Side-chain replacements in a minibinder against holo-[acyl-carrier-protein] synthase

The target is bacterial holo-[acyl-carrier-protein] synthase, which attaches a phosphopantetheine arm to acyl carrier protein. Its site is a hydrophobic, largely helical surface bordered by basic residues and a glycine-rich loop.

Target sequence: MILGIGVDLVNIPRIERIIKKWGDKFKKRAFSESEIEYSEGYNRSYEHFAANFAVKEAFFKALGKGFKGNMRIHDVEVLRDENGKPYINLHGKAKRSTELLGVNSIHTSISHDVEYSVAVVILER

Starting binder, 63 residues: QKEIEKLEIISQTPNDEPLVFLTVIIQVEGKEDVYVTAVDATGKTQEEIEEEFEKQINEAVNQ

The predicted pose of the binder on its target:
């Protein structure tokens, strides 16, 4: 049973400006060490930062009314499996909120085109 | 008590009415680090969001 679905579109140049403006203050608070290492392993690192950011935002949209107050965005960690497929690892309040909703599986997919990254997240019981 | 020095909205994710989600960077008085957080901003002013966050920060310190 699908409990929620979220889609998010992120402008890559805007993420680049934020990272350049705030530096490590933003990066280390928005992304895990694993996410930073993954993104910075590419020449076009901002595309990958934007993709992970889009997944995090799509996750909050998928929670919908199950989202209350605020949540740290680094608590939605976006990783890659052995085949390069993105998957979500949850921490803190994000993890507790999905457990309270009875979420058993979380699915995500990413695409890029020119100036945008898009992500979808599906919460399934 | 800690107060917010700066709240910068870095993303607004339109949603179905009535939900509005923001991703924000928050600088807190006396801290070098920032918070980067998603908030439910539905029906709230920026001042209300700041007050809610300040309350959470001060409550977490006391626990």
């Amino acid at each position: 049973m699908i409990l929620g679905i979220g889609v998010d579109l992120v402008n890559i140049p805007r993420i680049e400006r934020i990272i350049k403006k705030w530096g490590d203050k933003f990066k280390k608070r928005a992304f895990s060490e694993s996410e930073i290492e993954y993104s910075e392993g590419y020449n076009r690192s901002y595309e990958h930062f934007a993709a992970n950011f889009a997944v995090k935002e799509a996750f909050f949209k998928a929670l919908g009314k199950g989202f209350k107050g605020n949540m740290r965005i680094h608590d939605v960690e976006v990783l890659r499996d052995e085949n390069g497929k993105p998957y979500i690892n949850l921490h803190g309040k994000a993890k507790r909120s999905t457990e309270l909703l009875g979420v058993n599986s979380i699915h995500t997919s990413i695409s890029h085109d020119v100036e945008y990254s898009v992500a979808v997240v599906i919460l399934e019981r | 008590q800690k107060e917010i020095e700066k709240l910068e909205i870095i993303s607004q994710t339109p949603n179905d009415e009535p939900l509005v989600f923001l991703t924000v960077i928050i600088q807190v008085e006396g801290k070098e680090d920032v918070y980067v957080t998603a908030v439910d901003a539905t029906g709230k002013t920026q001042e209300e969001i700041e007050e809610e966050f300040e309350k959470q920060i001060n409550e977490a310190v006391n626990q």

Three binder strands cover target Trp22, Phe26, Phe53, Phe60 and Phe67, and the third pairs with the target backbone between Gly69 and Ile73. All structures here are predicted, and every binding outcome is computed from them rather than measured. Each candidate is built on the current lead, initially the starting binder.

The first candidate carries D40Y in strand 3, where Asp40 shares a backbone hydrogen bond with target Gly69. The variant is predicted to associate far less readily than the current lead and is dropped. No reliable pose emerges, though the bulky ring may fit poorly beside the loop.

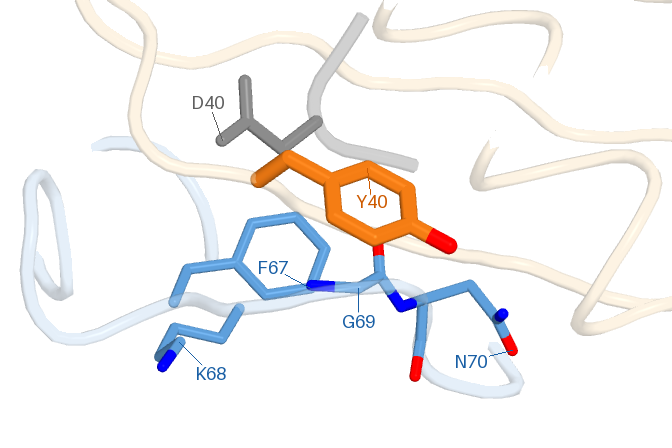
D40Y laid onto the earlier pose near target Phe67, Lys68, Gly69 and Asn70, with the old side chain gray, the new one orange and target residues blue. In every panel, a dashed line is a polar contact in that particular model; only those that persist from model to model count as bonds in the text.

A60I replaces an alanine in the binder helix that has no steady target contact. Predicted binding goes up sharply, and this candidate becomes the current lead. Ile60 rests against target Asn70, and the pose shifts, adding a backbone hydrogen bond between binder Ile9 and target Arg14. The longer side chain probably reaches loop surface that alanine cannot, although the repositioning may also contribute.

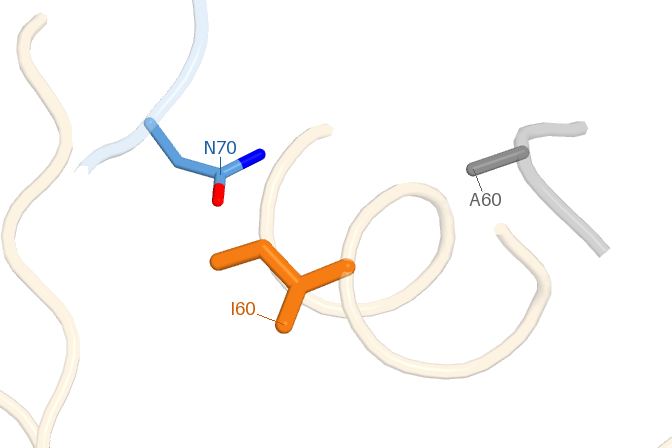
A60I beside target Asn70, with the old binder laid onto the new pose.

E32L and Y35W come together in strand 3, where Glu32 touches target Lys25 and Tyr35 touches target Arg72. In terms of predicted binding, the pair makes the binder superior, and both are carried forward. Leu32 meets target Trp22, Lys25 and Arg29, while Trp35 spans target Asn70, Met71 and Arg72. Both plausibly bury more surface, but their contributions cannot be separated.

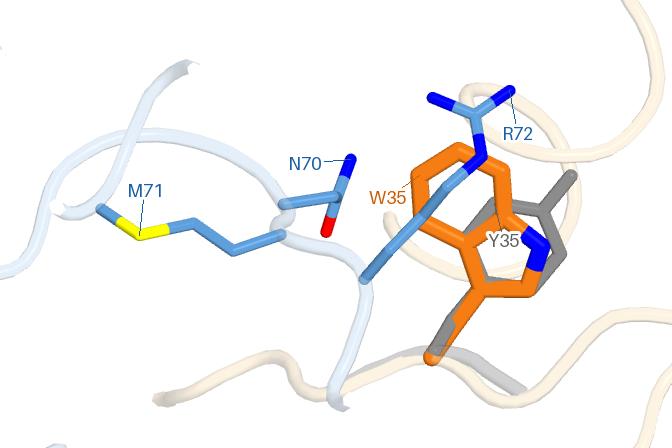
Y35W with target Asn70, Met71 and Arg72.

T37D replaces a strand 3 threonine that hydrogen-bonds to target Asn70. The variant is expected to associate far less readily than the current lead. Asp37 touches target Gly69 and Asn70 without forming that bond, so it may pay for partly burying a charge and get little in return.

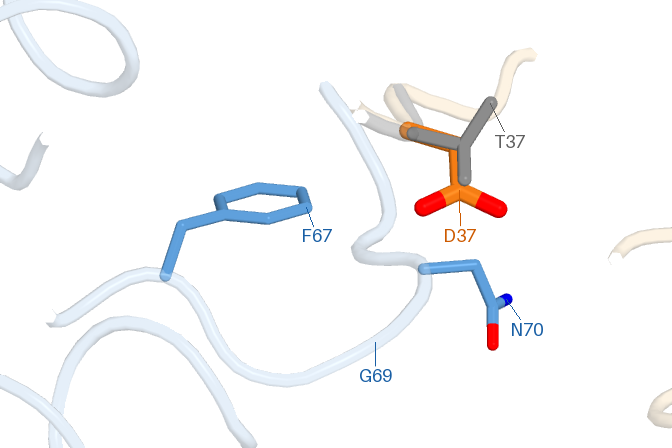
T37D with target Phe67, Gly69 and Asn70.

F21Y adds a hydroxyl to a strand 2 ring lying among target Phe60, Lys61 and Phe67. With this replacement, computed binding goes down. Tyr21 keeps those neighbors and hydrogen-bonds to the backbone of target Phe60 and Lys61, while binder Ile10 loses target Ile18. The new bonds perhaps fail to repay the cost of removing the hydroxyl from water.

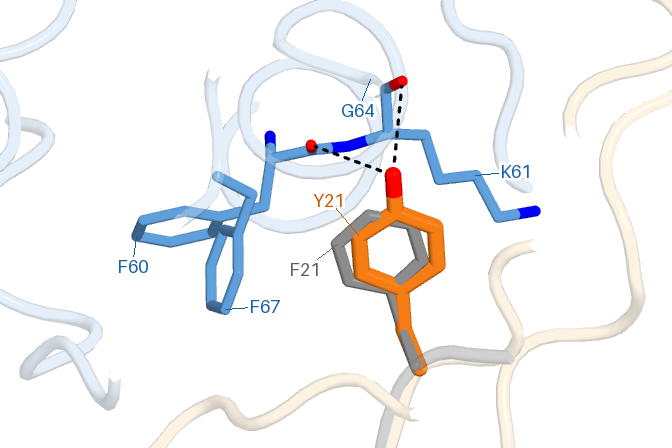
F21Y with target Phe60, Lys61, Gly64 and Phe67.

T37L puts a hydrophobic residue in place of the threonine bonded to target Asn70. In modelled binding, the result is inferior to the current lead. Leu37 still touches that asparagine, but its side chain cannot hydrogen-bond. Both aspartate and leucine lose the bond, which suggests that it matters, possibly along with threonine's preference for strands.

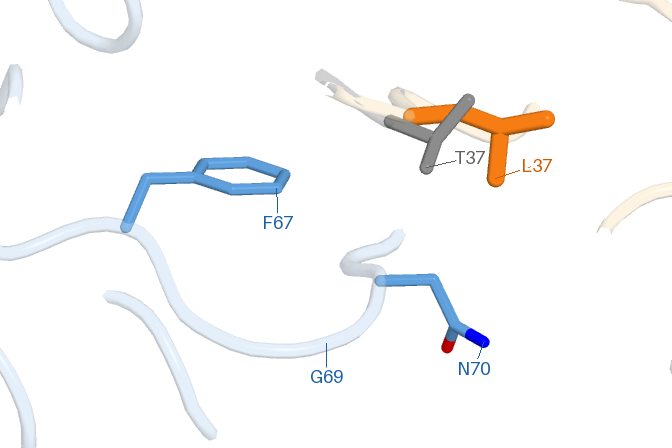
T37L with target Phe67, Gly69 and Asn70.

L32S and A38I alter two strand 3 residues: Leu32, against target Trp22, Lys25 and Arg29, and Ala38, against target Phe67. The variant is predicted to associate far less readily than the current lead. It cannot be placed on the target with confidence, so lost packing at binder position 32 and crowding at 38 both remain possible causes.

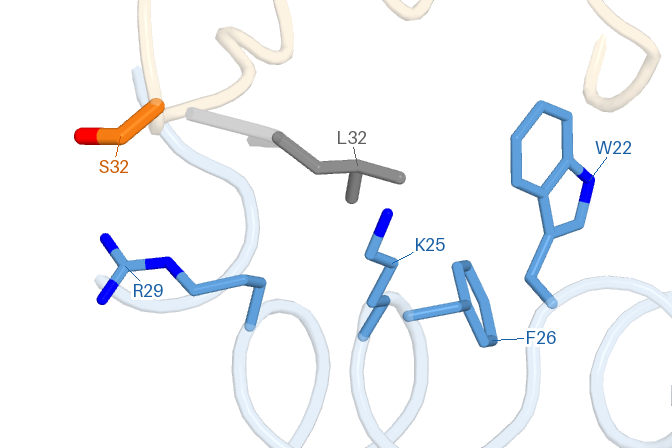
L32S laid onto the earlier pose near target Trp22, Lys25, Phe26 and Arg29.

I25F enlarges a strand 2 residue that sits against target Trp22 and Phe26. When it is made, predicted binding falls. Phe25 also reaches target Lys25, but binder Leu32 loses its packing against target Trp22 and Arg29, despite gaining a backbone hydrogen bond to the latter. The ring may compete with the leucine for space.

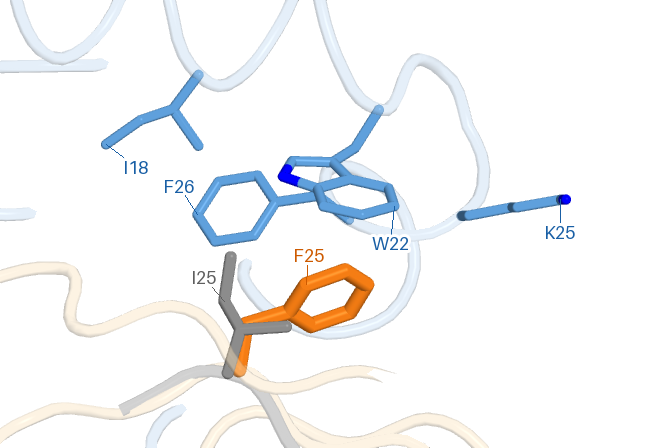
I25F with target Ile18, Trp22, Lys25 and Phe26.

L19I reshapes a strand 2 side chain that touches target Gly64. For predicted binding, it leaves the binder on par with the current lead and is not kept. Ile19 touches target Gly64 and Lys65, and this edge of the site seems to accept either isomer.

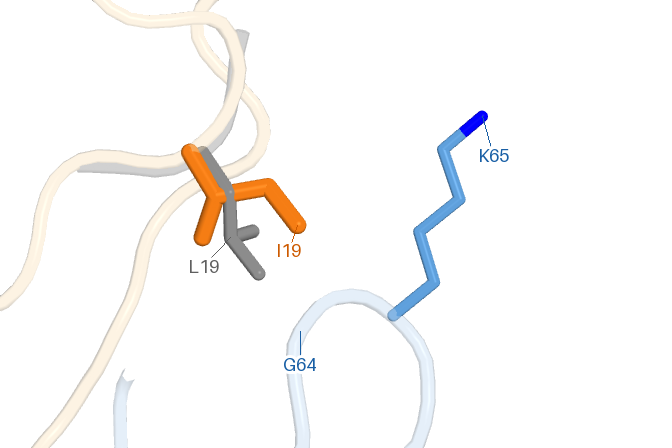
L19I with target Gly64 and Lys65.

V34Y replaces a strand 3 valine that contacts target Phe26 and Ile73 and pairs with the latter's backbone. The variant is computed to associate far less readily than the current lead. No dependable pose is found. Tyrosine is probably too large for this space and may disrupt the backbone pairing.

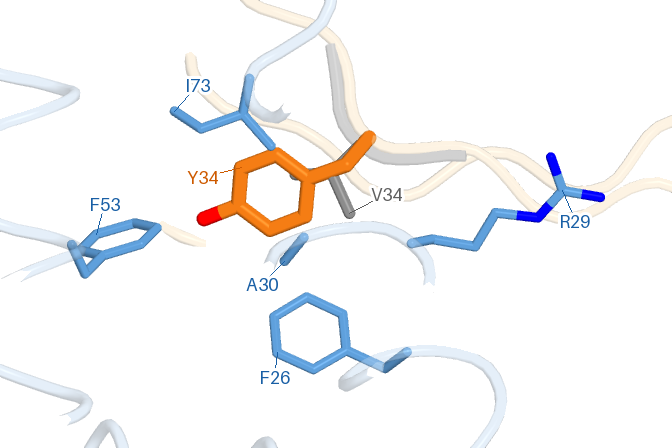
V34Y with target Phe26, Arg29, Ala30, Phe53 and Ile73.

S11T adds a methyl group to a strand 1 serine that hydrogen-bonds to target Glu57. Predicted binding stays about the same, and the current lead keeps serine. Thr11 preserves the bond and adds some packing against the glutamate, suggesting that the shared hydroxyl is the useful feature.

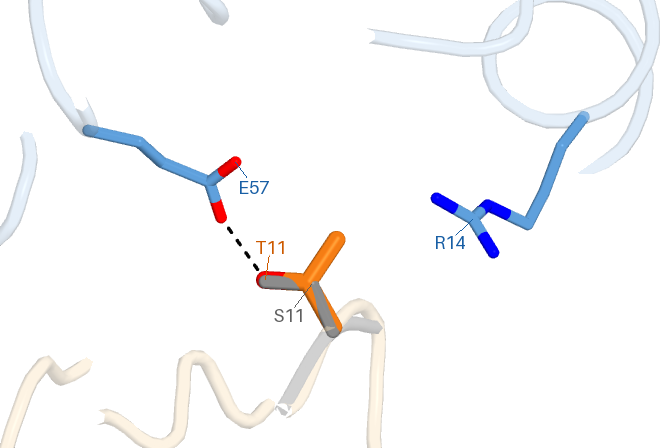
S11T with target Arg14 and Glu57.

I9E and F21I are tested together. Ile9 in strand 1 has a backbone hydrogen bond with target Arg14, and binder Phe21 contacts target Phe60, Lys61 and Phe67. In computed binding, the pair makes the binder far inferior to the current lead. The pose shifts, leaving Glu9 without a steady partner and Ile21 against target Val118. Losing the aromatic ring may unseat the sheet, but the new charge could also be responsible.

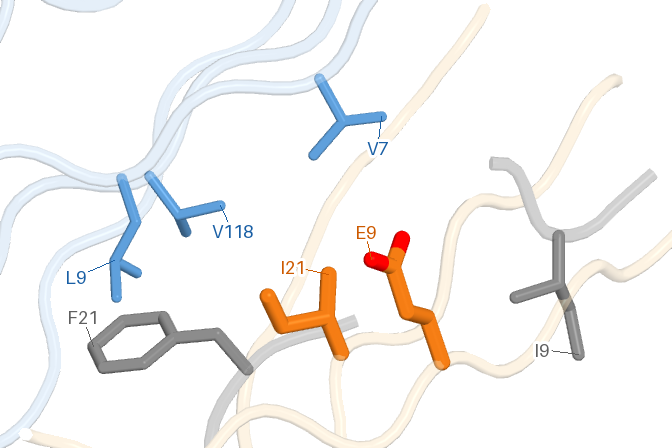
F21I and I9E with target Val7, Leu9 and Val118, the old binder laid onto the new pose.

A38V enlarges the strand 3 alanine next to target Phe67. The variant is expected to associate about as readily as the current lead, which stays unchanged. Val38 keeps the same partner, and binder Leu19 gains target Lys65. There appears to be room for valine, but little reward for filling it.

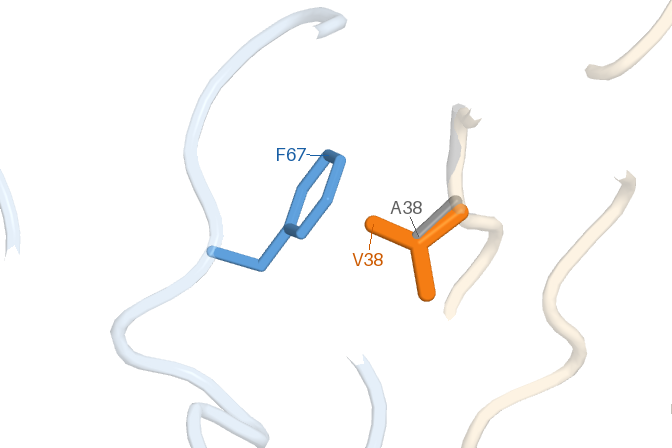
A38V with target Phe67.

L32Q puts a polar amide where leucine meets target Trp22, Lys25 and Arg29. With this change, modelled binding goes down. Gln32 retains only the tryptophan contact. This single replacement supports a role for leucine, which probably suits both the indole ring and the aliphatic stems of the two basic residues.

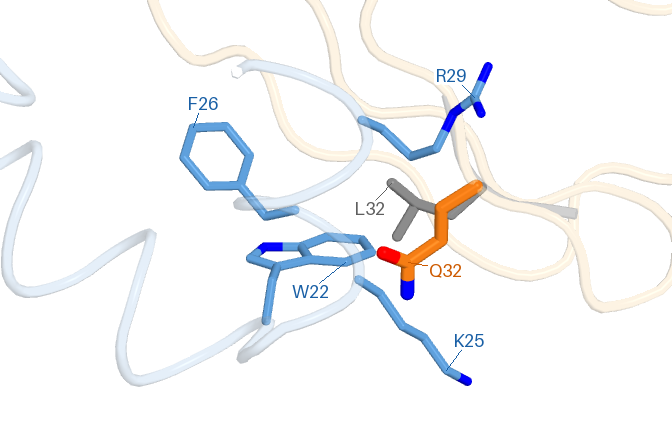
L32Q with target Trp22, Lys25, Phe26 and Arg29.

T23L replaces a strand 2 threonine that touches target Phe53 and hydrogen-bonds to target Glu57. In terms of predicted binding, it makes the binder far inferior to the current lead. Leu23 touches both residues, but the bond disappears and the pose shifts. A larger, nonpolar side chain likely crowds the carboxylate while depriving it of a partner.

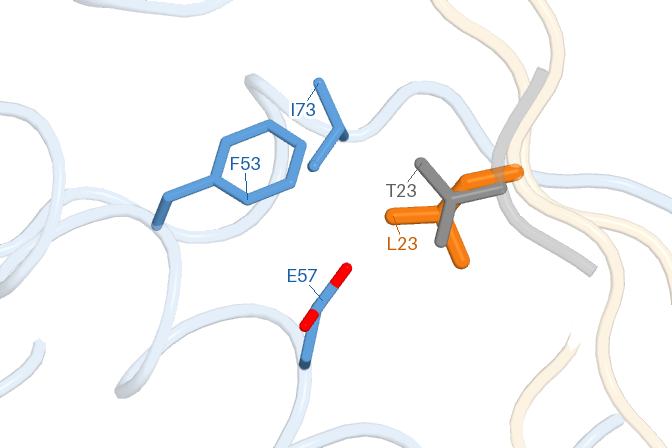
T23L with target Phe53, Glu57 and Ile73.

Q56S shortens a residue of the binder helix that only grazes target Gly69 and Asn70. The variant is predicted to associate about as readily as the current lead and is not adopted. Ser56 just brushes the asparagine, consistent with a peripheral position.

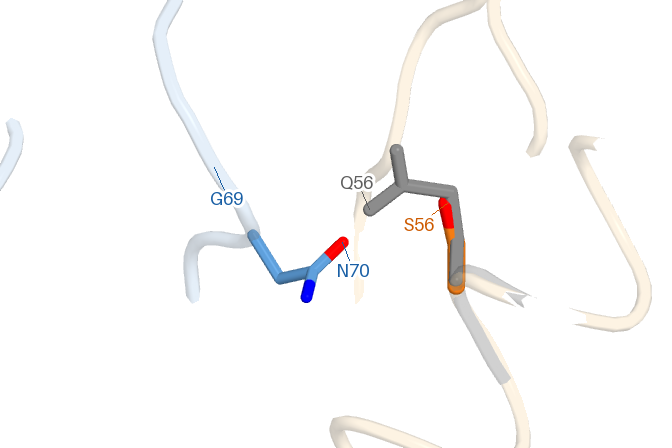
Q56S with target Gly69 and Asn70.

P18D replaces a strand 2 proline that makes no lasting contact with the target. Predicted binding goes up, and the candidate becomes the current lead. Asp18 also lacks a steady partner, although binder Leu19 gains target Lys65 and binder Val34 gains target Arg29. Direct contacts do not explain the result; a freer backbone or attraction to the basic site might.

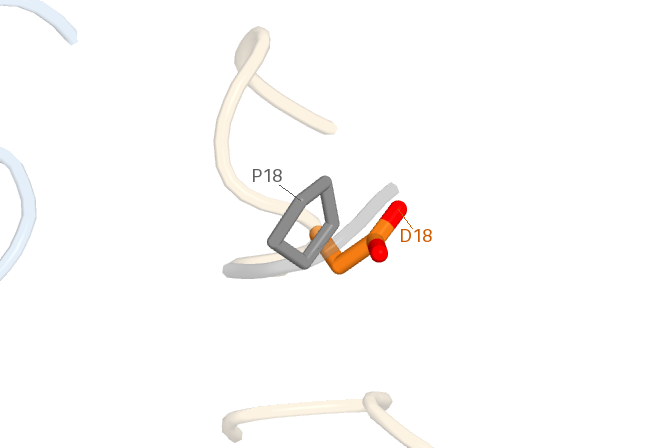
P18D, with no target residue close enough to be drawn.

The best design overall combines A60I, E32L, Y35W and P18D. It has a confidently modelled interface and is predicted to bind far better than the starting binder.

Final sequence: QKEIEKLEIISQTPNDEDLVFLTVIIQVEGKLDVWVTAVDATGKTQEEIEEEFEKQINEIVNQ

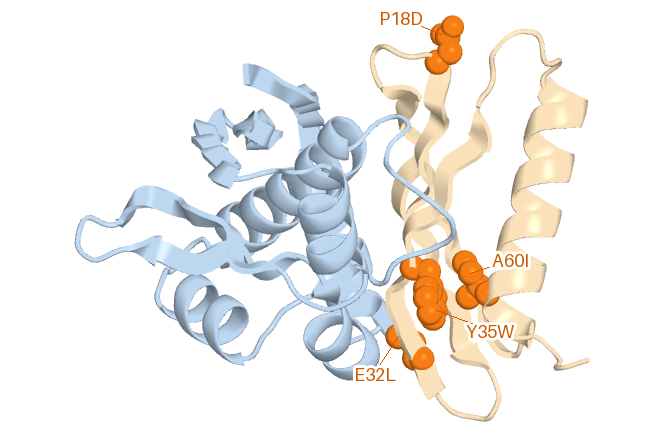
The final complex, with the target pale blue, the binder pale orange and side chains that differ from the start as orange spheres.

The predictions favor a sheet that covers the target's aromatic residues and pairs with its backbone. In the final pose, binder Val34 and Val36 pair with target Ile73 and Met71, roles that Val36 and Ala38 hold at the start. Binder Ile10, Phe21, Ile25 and Val34 form the hydrophobic center, where fit appears to count more than size: position 21 favors phenylalanine, while 25 and 34 favor branched aliphatic side chains. At the rim, the favored design has leucine at 32 against target Trp22, Lys25 and Arg29, and isoleucine at 60 against target Asn70. Binder Trp35 covers the loop but is never tested alone, and aspartate is preferred to proline at 18.

Small hydroxyl-bearing side chains suit the polar contacts, with serine or threonine at 11 and threonine at 23 facing target Glu57, and threonine at 37 facing target Asn70. Binder positions 19, 38 and 56 tolerate the modest single replacements tried. The predictions argue against aromatic bulk at 25 or 34, tyrosine at 21, polar residues at 32, loss of the hydroxyl at 23 or 37 and, at least in the starting pose, tyrosine at 40.